Design review of a minibinder against a YbjN domain-containing protein

The target is a YbjN domain-containing protein from an Acidimicrobiia bacterium.

Target sequence: MNSTQLADLARTWHADPDSGVVGIDLSREGWVGVRFEQTVRDFTTIWFTVGELTVAYEAYLSPPPRVNGEQVYELCLKRNASYWLAHIAIDRHGDLVIRGQFPVADADEDKFDDVLGVVYELVELTFRPVVRVGFERT

Starting binder sequence: MSEKDREKIFNILFTGFKEIKENPDSEFVKQFVIKKMGLKSDEQAEAFIEYLLEHADDILEEFEKQ

Modelled complex:
């Protein structure tokens, strides 16, 4: 599956009211943005790039923690131990992100659906603890 | 700024701010900000995005002190 076929798949998800996909973004050349609803926050957007050998993806989790950074990073590292398809990382701006990749040879609808599900779950399980520990004082 | 406006800004920073930083001119980003803040034009959205890009750290620091 190439980038054009992924964009078409995303349009199919967006048209399906049961998919949870509430938006797509194709404005960035070579990128496919897929937005889906969350319960812990309004939405997540996952950005896909289909390269020659790998499909890479990234979703935003939070800004850099303002307090208790060591505790936040420990939480994220422990969370990572339970997931194989996506991992929490720190980007070049210090933001917490969820990233992953897989071989282009494995790219099909089921694989992209698995990625959406894992990113959805990681945000659902991780977002509120990160906010509570990293941005709130009690 | 009002407490409701601060809450809306907090939600923007924790939902889409990375996308705002990386592609501030995209139509999606502008419409997201317009909808969340109740703005009336692309020009207002562009000005608000510029404000967020300049002041996000100060805004987050202010919420921490609450």
């Amino acid at each position: 599956m190439n980038s054009t076929q992924l964009a078409d798949l995303a349009r199919t998800w967006h048209a399906d009211p049961d998919s949870g996909v509430v938006g797509i973004d194709l404005s960035r050349e070579g990128w496919v943005g897929v937005r889906f609803e969350q319960t812990v926050r309004d939405f997540t957007t996952i950005w896909f790039t289909v390269g020659e050998l790998t499909v890479a993806y990234e979703a935003y989790l939070s800004p850099p923690p303002r307090v208790n950074g060591e505790q936040v990073y420990e939480l994220c590292l422990k969370r990572n131990a339970s997931y194989w398809l996506a991992h929490i990382a720190i980007d070049r701006h210090g933001d917490l992100v969820i990233r992953g990749q897989f071989p282009v040879a494995d790219a099909d609808e089921d694989k992209f659906d698995d990625v959406l599900g894992v990113v959805y779950e990681l945000v659902e399980l991780t977002f509120r603890p990160v906010v509570r520990v990293g941005f709130e004082r009690t | 700024m009002s407490e409701k406006d601060r809450e809306k800004i907090f939600n923007i920073l924790f939902t889409g701010f990375k996308e705002i930083k990386e592609n501030p001119d995209s139509e999606f980003v502008k419409q997201f900000v317009i909808k969340k803040m109740g703005l009336k034009s692309d020009e207002q959205a562009e000005a608000f995005i510029e404000y967020l890009l300049e002041h996000a750290d100060d805004i987050l620091e202010e919420f921490e002190k609450q």

Nothing here is measured in a lab: both the structures and the effects of the mutations are computed predictions.

The first mutant makes Phe28Tyr and Glu64Leu in the starting binder. Phe28, in helix 2, rests against the target's Arg35 and Phe43, while Glu64, in the C-terminal loop, touches target Val67 and forms a salt bridge with target Arg137. For this pair, predicted binding is lower. The mutant has no reliable placement on the target, and the effects of the added hydroxyl and the removed charge cannot be separated. The starting binder remains the parent, the best design so far and the base for the next mutant.

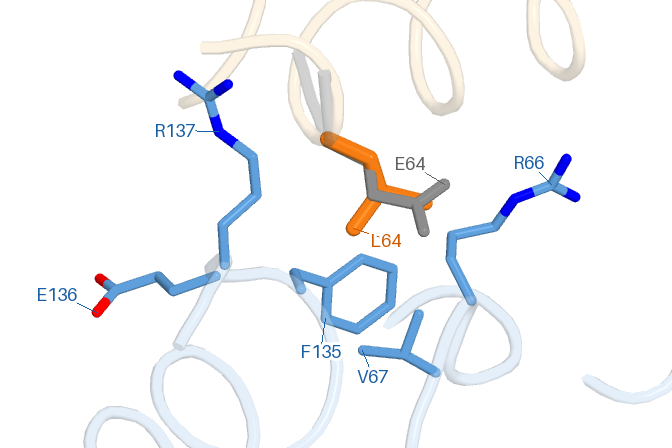
Glu64Leu is shown with the old side chain in gray, the new one in orange, and target Arg66, Val67 and Arg137 among the residues in blue. Throughout, dashed lines are the polar contacts of just the one model drawn; the text goes by what most predictions agree on, which may be fewer bonds.

Lys18Tyr comes together with Phe28Leu. Lys18, in helix 1, forms salt bridges with the target's Glu58 and Asp91 and lies against its Tyr60 and Val97, while Phe28 meets its Arg35 and Phe43. This mutant shows a loss of predicted affinity. Its bound position is uncertain. Removing a positive charge beside two acids is a plausible cause, but either mutation could be responsible.

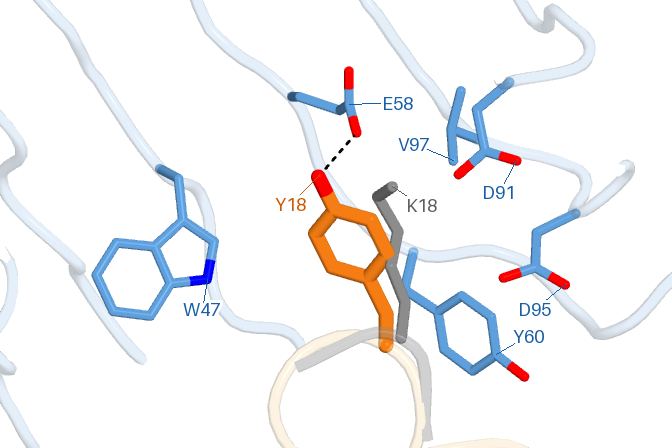
Lys18Tyr is shown with target Glu58, Tyr60, Asp91 and Val97.

Lys18Glu alone reverses the charge that pairs with target Glu58 and Asp91. If this mutation is made, the binder is expected to bind worse. No dependable complex emerges, but the likely reason is that a glutamate gives up the salt bridges and repels the same acids.

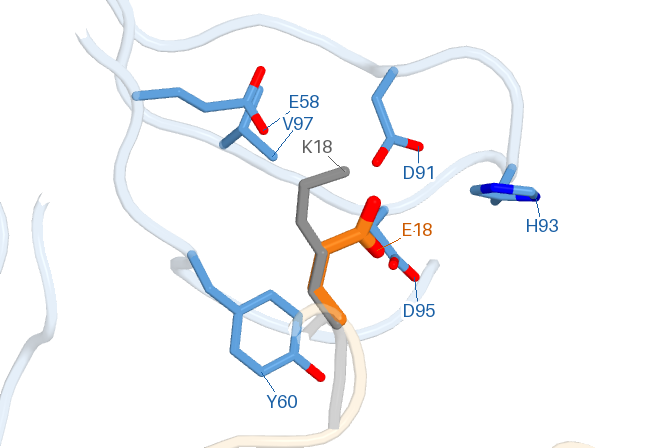
Lys18Glu is overlaid on the parent's pose, with target Glu58, Tyr60, Asp91 and Asp95.

Phe63Arg changes a residue in the binder's C-terminal loop that has no lasting contact with the target. What it does is boost predicted binding. Arg63 forms a salt bridge with target Glu136, although binder Phe14 loses touch with target Ser62. The gain probably comes from giving an idle position a charged partner. This mutant becomes the parent.

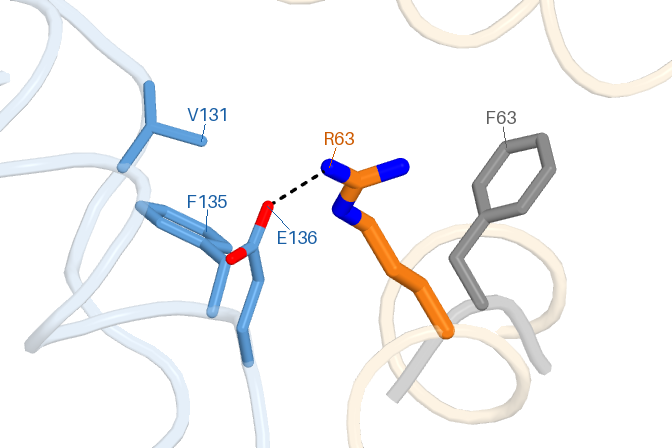
Phe63Arg is shown with target Val131, Phe135 and Glu136.

Phe28Tyr, now on its own, adds a hydroxyl to the ring that lies against target Arg35 and Phe43. For Phe28Tyr, predicted binding is much lower. The binder cannot be placed with confidence, so there are no new contacts to inspect. The site may lack room for a longer side chain with a polar tip.

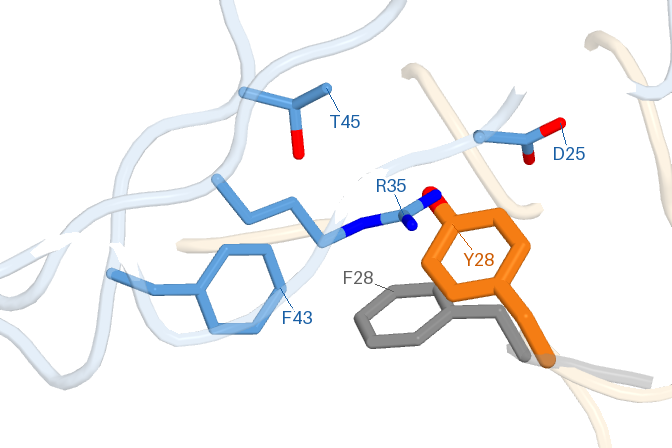
Phe28Tyr is overlaid on the parent's pose, with target Asp25, Arg35, Phe43 and Thr45.

The next mutant combines Asn23Glu and Glu61Ser. Asn23, in the loop after helix 1, only grazes target Arg28, and Glu61, in helix 3, forms a salt bridge with target Arg66. The pair gives a large loss of predicted affinity, with no trustworthy bound structure. The missing salt bridge, the new charge in the loop, or both could account for it.

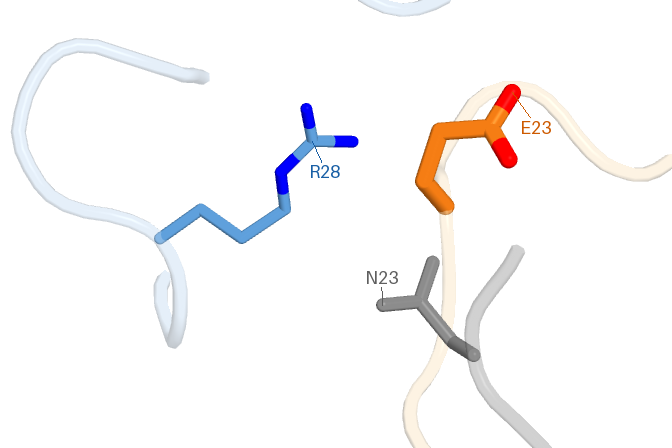
Asn23Glu is overlaid on the parent's pose, with target Arg28.

Phe14Met alters a helix 1 residue that sits in a hydrophobic patch of target Pro63, Phe127, Val131 and Phe135 and has a backbone hydrogen bond to target Arg41. Its effect is to strengthen modelled binding. Met14 keeps the target's Pro63, Phe127 and Phe135 and adds Ser62, while the Val131 and Arg41 contacts are absent here. Binder Phe10 settles against target Val131 and Phe135, binder Phe32 reaches target Asp42, and binder Lys18 leaves target Val97. A flexible methionine may fill the patch while letting its neighbours seat better. Met14 is carried forward.

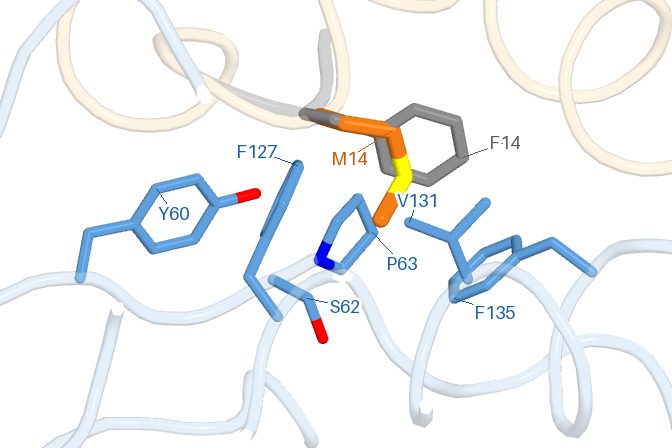
Phe14Met is shown with target Ser62, Pro63, Phe127, Val131 and Phe135.

Phe28Leu by itself puts a branched aliphatic side chain in place of the ring that meets target Arg35 and Phe43. With this change, the binder is predicted to bind worse. Leu28 touches the target's Gly23, Ile24, Asp25 and Arg35 and makes a backbone hydrogen bond to that arginine, but no longer reaches Phe43. Among other shifts, binder Glu61 loses its backbone hydrogen bond to target Arg137. In this parent, the new contacts apparently do not repay those losses.

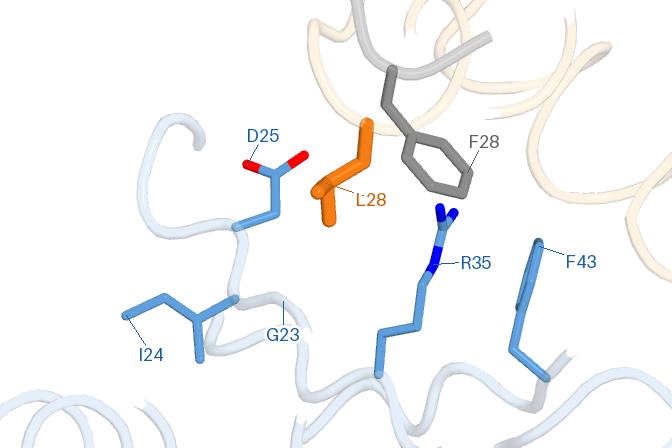
Phe28Leu is shown with target Gly23, Ile24, Asp25, Arg35 and Phe43.

Glu61Arg reverses the charge of the helix 3 residue that, in the current parent, makes a backbone hydrogen bond to target Arg137. For Glu61Arg, computed binding is lower. Arg61 finds no stable partner, and binder Arg63 loses both its packing against target Glu136 and its main-chain hydrogen bond with target Arg137. A positive charge near the target's Arg66 and Arg137 may loosen the hold that this parent's C-terminal end has there.

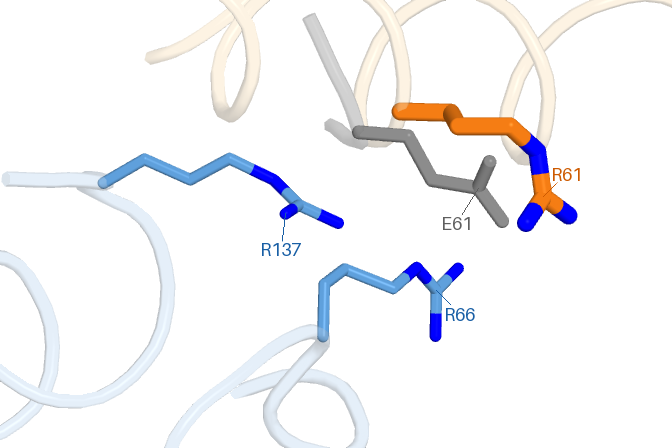
Glu61Arg is shown with target Arg66 and Arg137.

Phe10Trp enlarges the helix 1 ring that covers target Val131 and Phe135. The mutant shows a drop in predicted affinity. Of these two residues, Trp10 keeps only Phe135. Binder Leu60 comes away from that same phenylalanine, and binder Glu61 and Arg63 also lose contacts, though Lys18 and Glu64 gain some. The indole is probably too bulky to sit as the phenyl ring does.

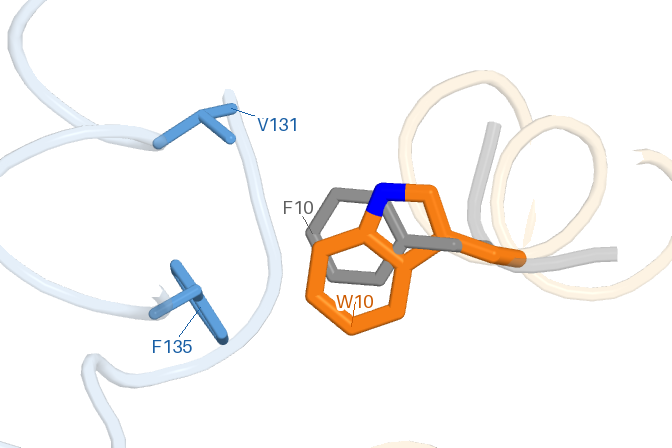
Phe10Trp is shown with target Val131 and Phe135.

Leu13Ser puts a small polar residue in helix 1, where leucine only brushes target Tyr60 and Pro63. If it is made, the binder is expected to bind far worse. Ser13 has a backbone hydrogen bond to target Tyr60, and the hydrogen bonding to target Arg137 shifts from binder Glu61 and Arg63 to Glu64. These contacts do not explain so large a fall. Leucine may be supporting the binder's own fold, since serine is poorer at both forming helices and filling a core.

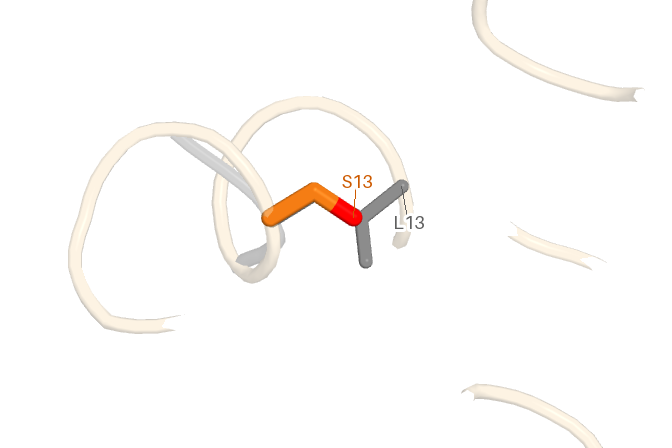
Leu13Ser is shown, with no target residue close enough to be drawn.

Phe32Tyr adds a hydroxyl to a helix 2 ring that rests on target Asp42 and Phe43. What this does is raise predicted binding. Tyr32 keeps that packing and hydrogen-bonds to the aspartate, the likely source of the gain, since a carboxylate is a good acceptor for a phenolic hydroxyl. Binder Lys18 regains target Val97, while binder Arg63 loses its packing against target Glu136 and its main-chain bond with target Arg137. This mutant is the new parent.

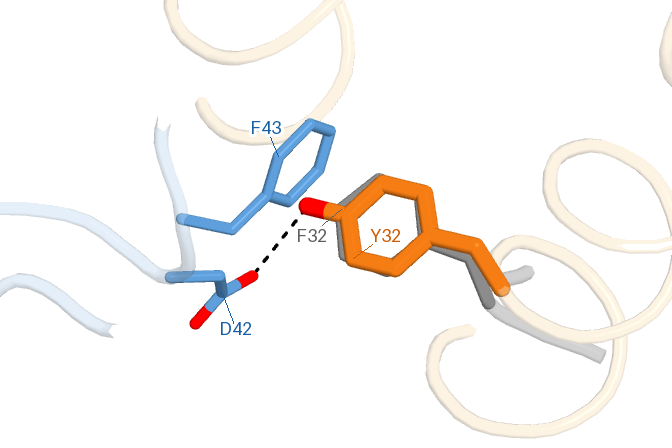
Phe32Tyr is shown with target Asp42 and Phe43.

Tyr32Phe and Arg63Tyr are made together. Tyr32 hydrogen-bonds to the target's Asp42 and lies against its Phe43, and Arg63 pairs with its Glu136. For this combination, modelled binding is lower. Phe32 packs as before without the hydrogen bond, Tyr63 just skims target Phe135, and a salt bridge from binder Asp57 to target Arg66 disappears. The previous mutant suggests that removing the hydroxyl costs something, but the share due to Arg63Tyr is unknown.

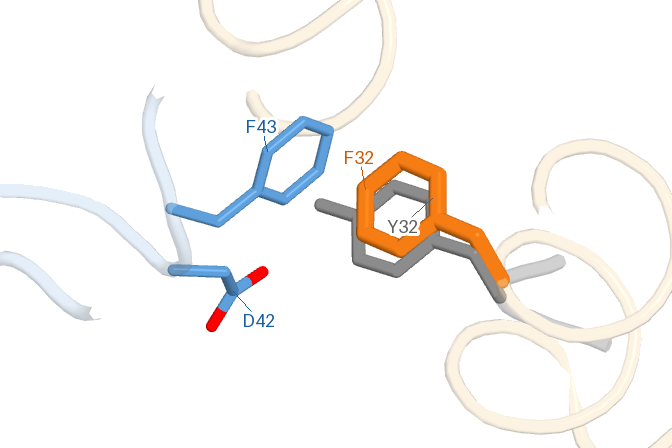
Tyr32Phe is shown with target Asp42 and Phe43.

Phe10Leu puts a smaller hydrophobic side chain where the ring meets target Val131 and Phe135. The result is a loss of predicted affinity. Leu10 makes no consistent contact with the target, presumably because it falls short of the patch. With tryptophan also disfavored, the position appears to select for size and shape as well as hydrophobicity.

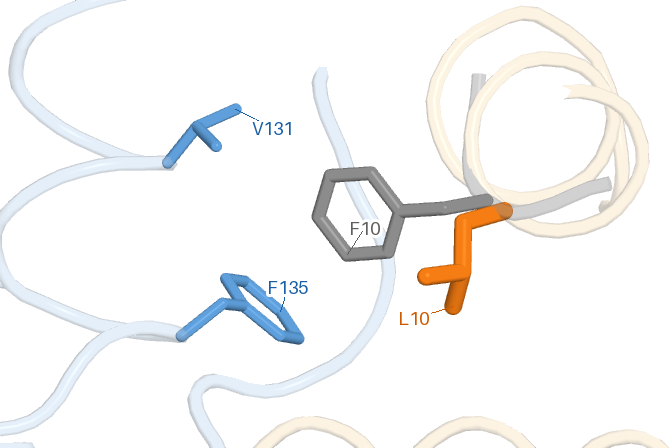
Phe10Leu is shown with target Val131 and Phe135.

Lys21Ile replaces a helix 1 lysine that forms a salt bridge with target Asp95. With isoleucine there, the binder is predicted to bind less well. Ile21 does not engage the target, binder Leu13 loses a backbone hydrogen bond to target Tyr60, and binder Lys18 slips off target Val97. A salt bridge gained between binder Glu61 and target Arg66 does not compensate. Lys21 probably helps tether this end of the helix to the target's acidic patch.

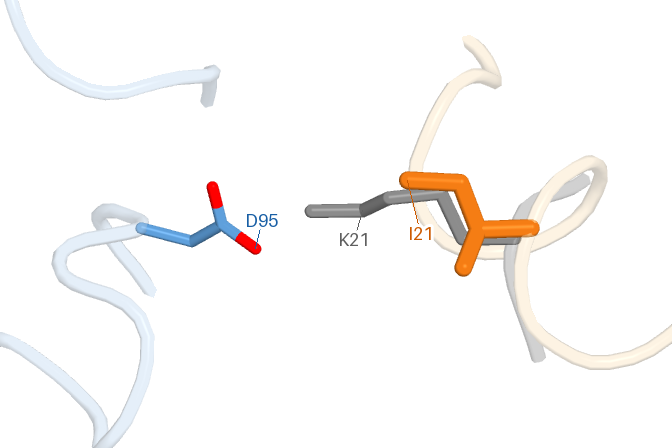
Lys21Ile is shown with target Asp95.

Glu61Arg is now made in the parent carrying Tyr32, where Glu61 leans on target Arg66 and has a backbone hydrogen bond to target Arg137. Its effect is to leave predicted binding about as it was. Arg61 lies against target Arg66 despite their like charges. The Arg63 contacts that this mutation disrupted earlier are already absent from this parent, which may explain the different outcome. The parent keeps Glu61.

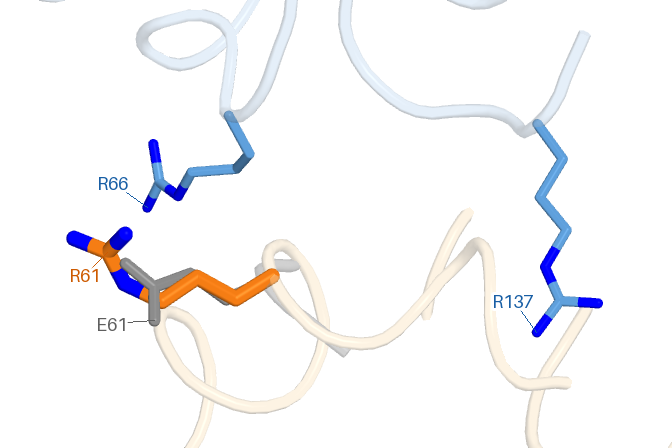
Glu61Arg is shown beside target Arg66 and Arg137.

Gly16Asp is combined with Phe28Leu. Gly16, in helix 1, makes only glancing contact with the target's Phe43 and Tyr60, and Phe28 rests on its Arg35 and Phe43. For this pair, predicted binding is higher. Asp16 forms a salt bridge with target Arg35 and sits against target Phe43. Leu28 touches the target's Gly23, Ile24 and Arg35, with a backbone hydrogen bond to the last. Binder Glu19 trades its links to target Arg35 and Thr45 for a hydrogen bond to target Trp47, and binder Lys36 loses its packing against target Asp42.

Because Phe28Leu alone lowers predicted binding in an earlier parent, Asp16 may supply the gain, or it may complement the leucine by covering target Phe43. Gly16Asp is not tested alone, so this remains an inference. Both mutations are carried forward.

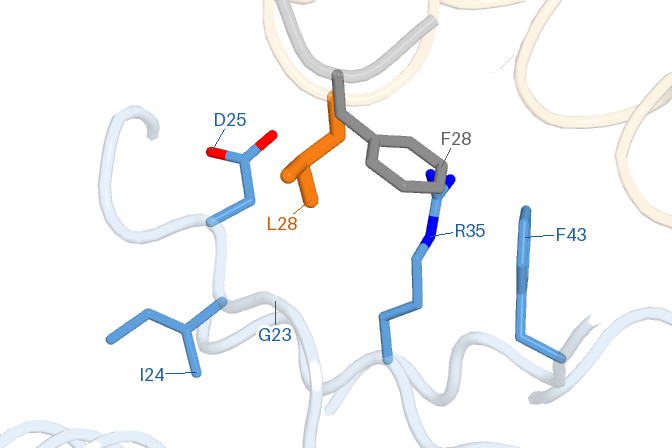
Phe28Leu is shown beside target Gly23, Ile24, Asp25, Arg35 and Phe43.

Met14Glu places an acid of similar length where methionine contacts the target's Ser62, Pro63, Phe127 and Phe135 and, in this parent, has a backbone hydrogen bond to its Arg41. The mutant shows a large loss of predicted affinity. No convincing bound arrangement is found. The probable cause is the cost of stripping water from a carboxylate to bury it in a mostly nonpolar patch.

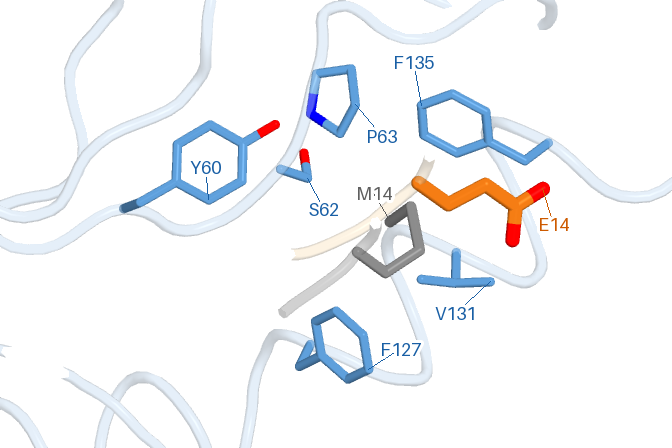
Met14Glu is shown with target Ser62, Pro63, Phe127 and Phe135.

Asn23Glu alone changes the binder loop after helix 1, where the asparagine now has no persistent target contact. If this mutation is made, the binder is expected to bind far worse. Its position on the target becomes uncertain, and the contacts offer no explanation. Asparagine may support a turn that glutamate adopts poorly, or the added negative charge may be unwelcome. This mutation could also account for the earlier result with Glu61Ser, although the parents differ.

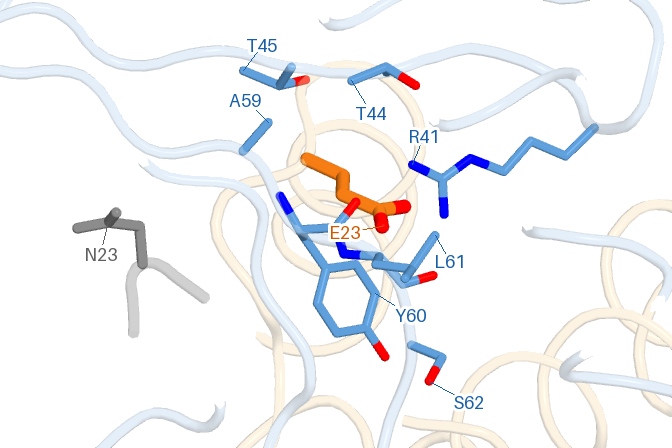
Asn23Glu is overlaid on the parent's pose, with target Arg41, Thr45, Tyr60 and Ser62.

The best design overall is the one produced by Gly16Asp and Phe28Leu, which also carries Phe14Met, Phe32Tyr and Phe63Arg. Its predicted binding is far better than that of the starting binder, and its interface is modelled with confidence.

Final binder sequence: MSEKDREKIFNILMTDFKEIKENPDSELVKQYVIKKMGLKSDEQAEAFIEYLLEHADDILEEREKQ

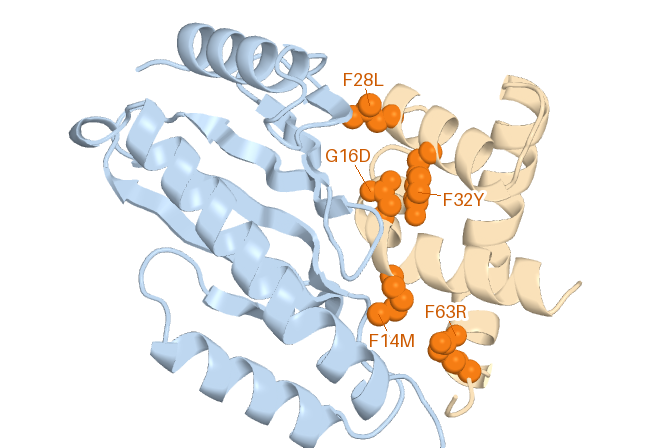
The whole final complex is shown with the target in pale blue, the binder in pale orange, and the side chains that differ from the start as orange spheres.

The predictions favor a binder whose helix 1 serves both a hydrophobic and an acidic patch on the target. The first, formed by target Pro63, Phe127, Val131 and Phe135, prefers a flexible nonpolar methionine at binder position 14 and a phenylalanine at 10, with binder Leu60 alongside. The second, formed by target Glu58, Asp91 and Asp95, calls for positive charges at binder positions 18 and 21.

Around the target's Arg35, Asp42 and Phe43, the predictions favor a ring that can donate a hydrogen bond at binder position 32, and aspartate at 16 together with leucine at 28. Near the binder's C-terminus they favor arginine at 63, opposite target Glu136. Binder Leu13 and Asn23 are worth keeping even though their side chains do little directly at the interface.

The changes to avoid, going by the same predictions, are glutamate at binder positions 14, 18 or 23, serine at 13, tryptophan or leucine at 10, isoleucine at 21 and tyrosine at 28. Arginine at 61 is neutral at best, and leucine at 28 is favored only in the design that also has Asp16.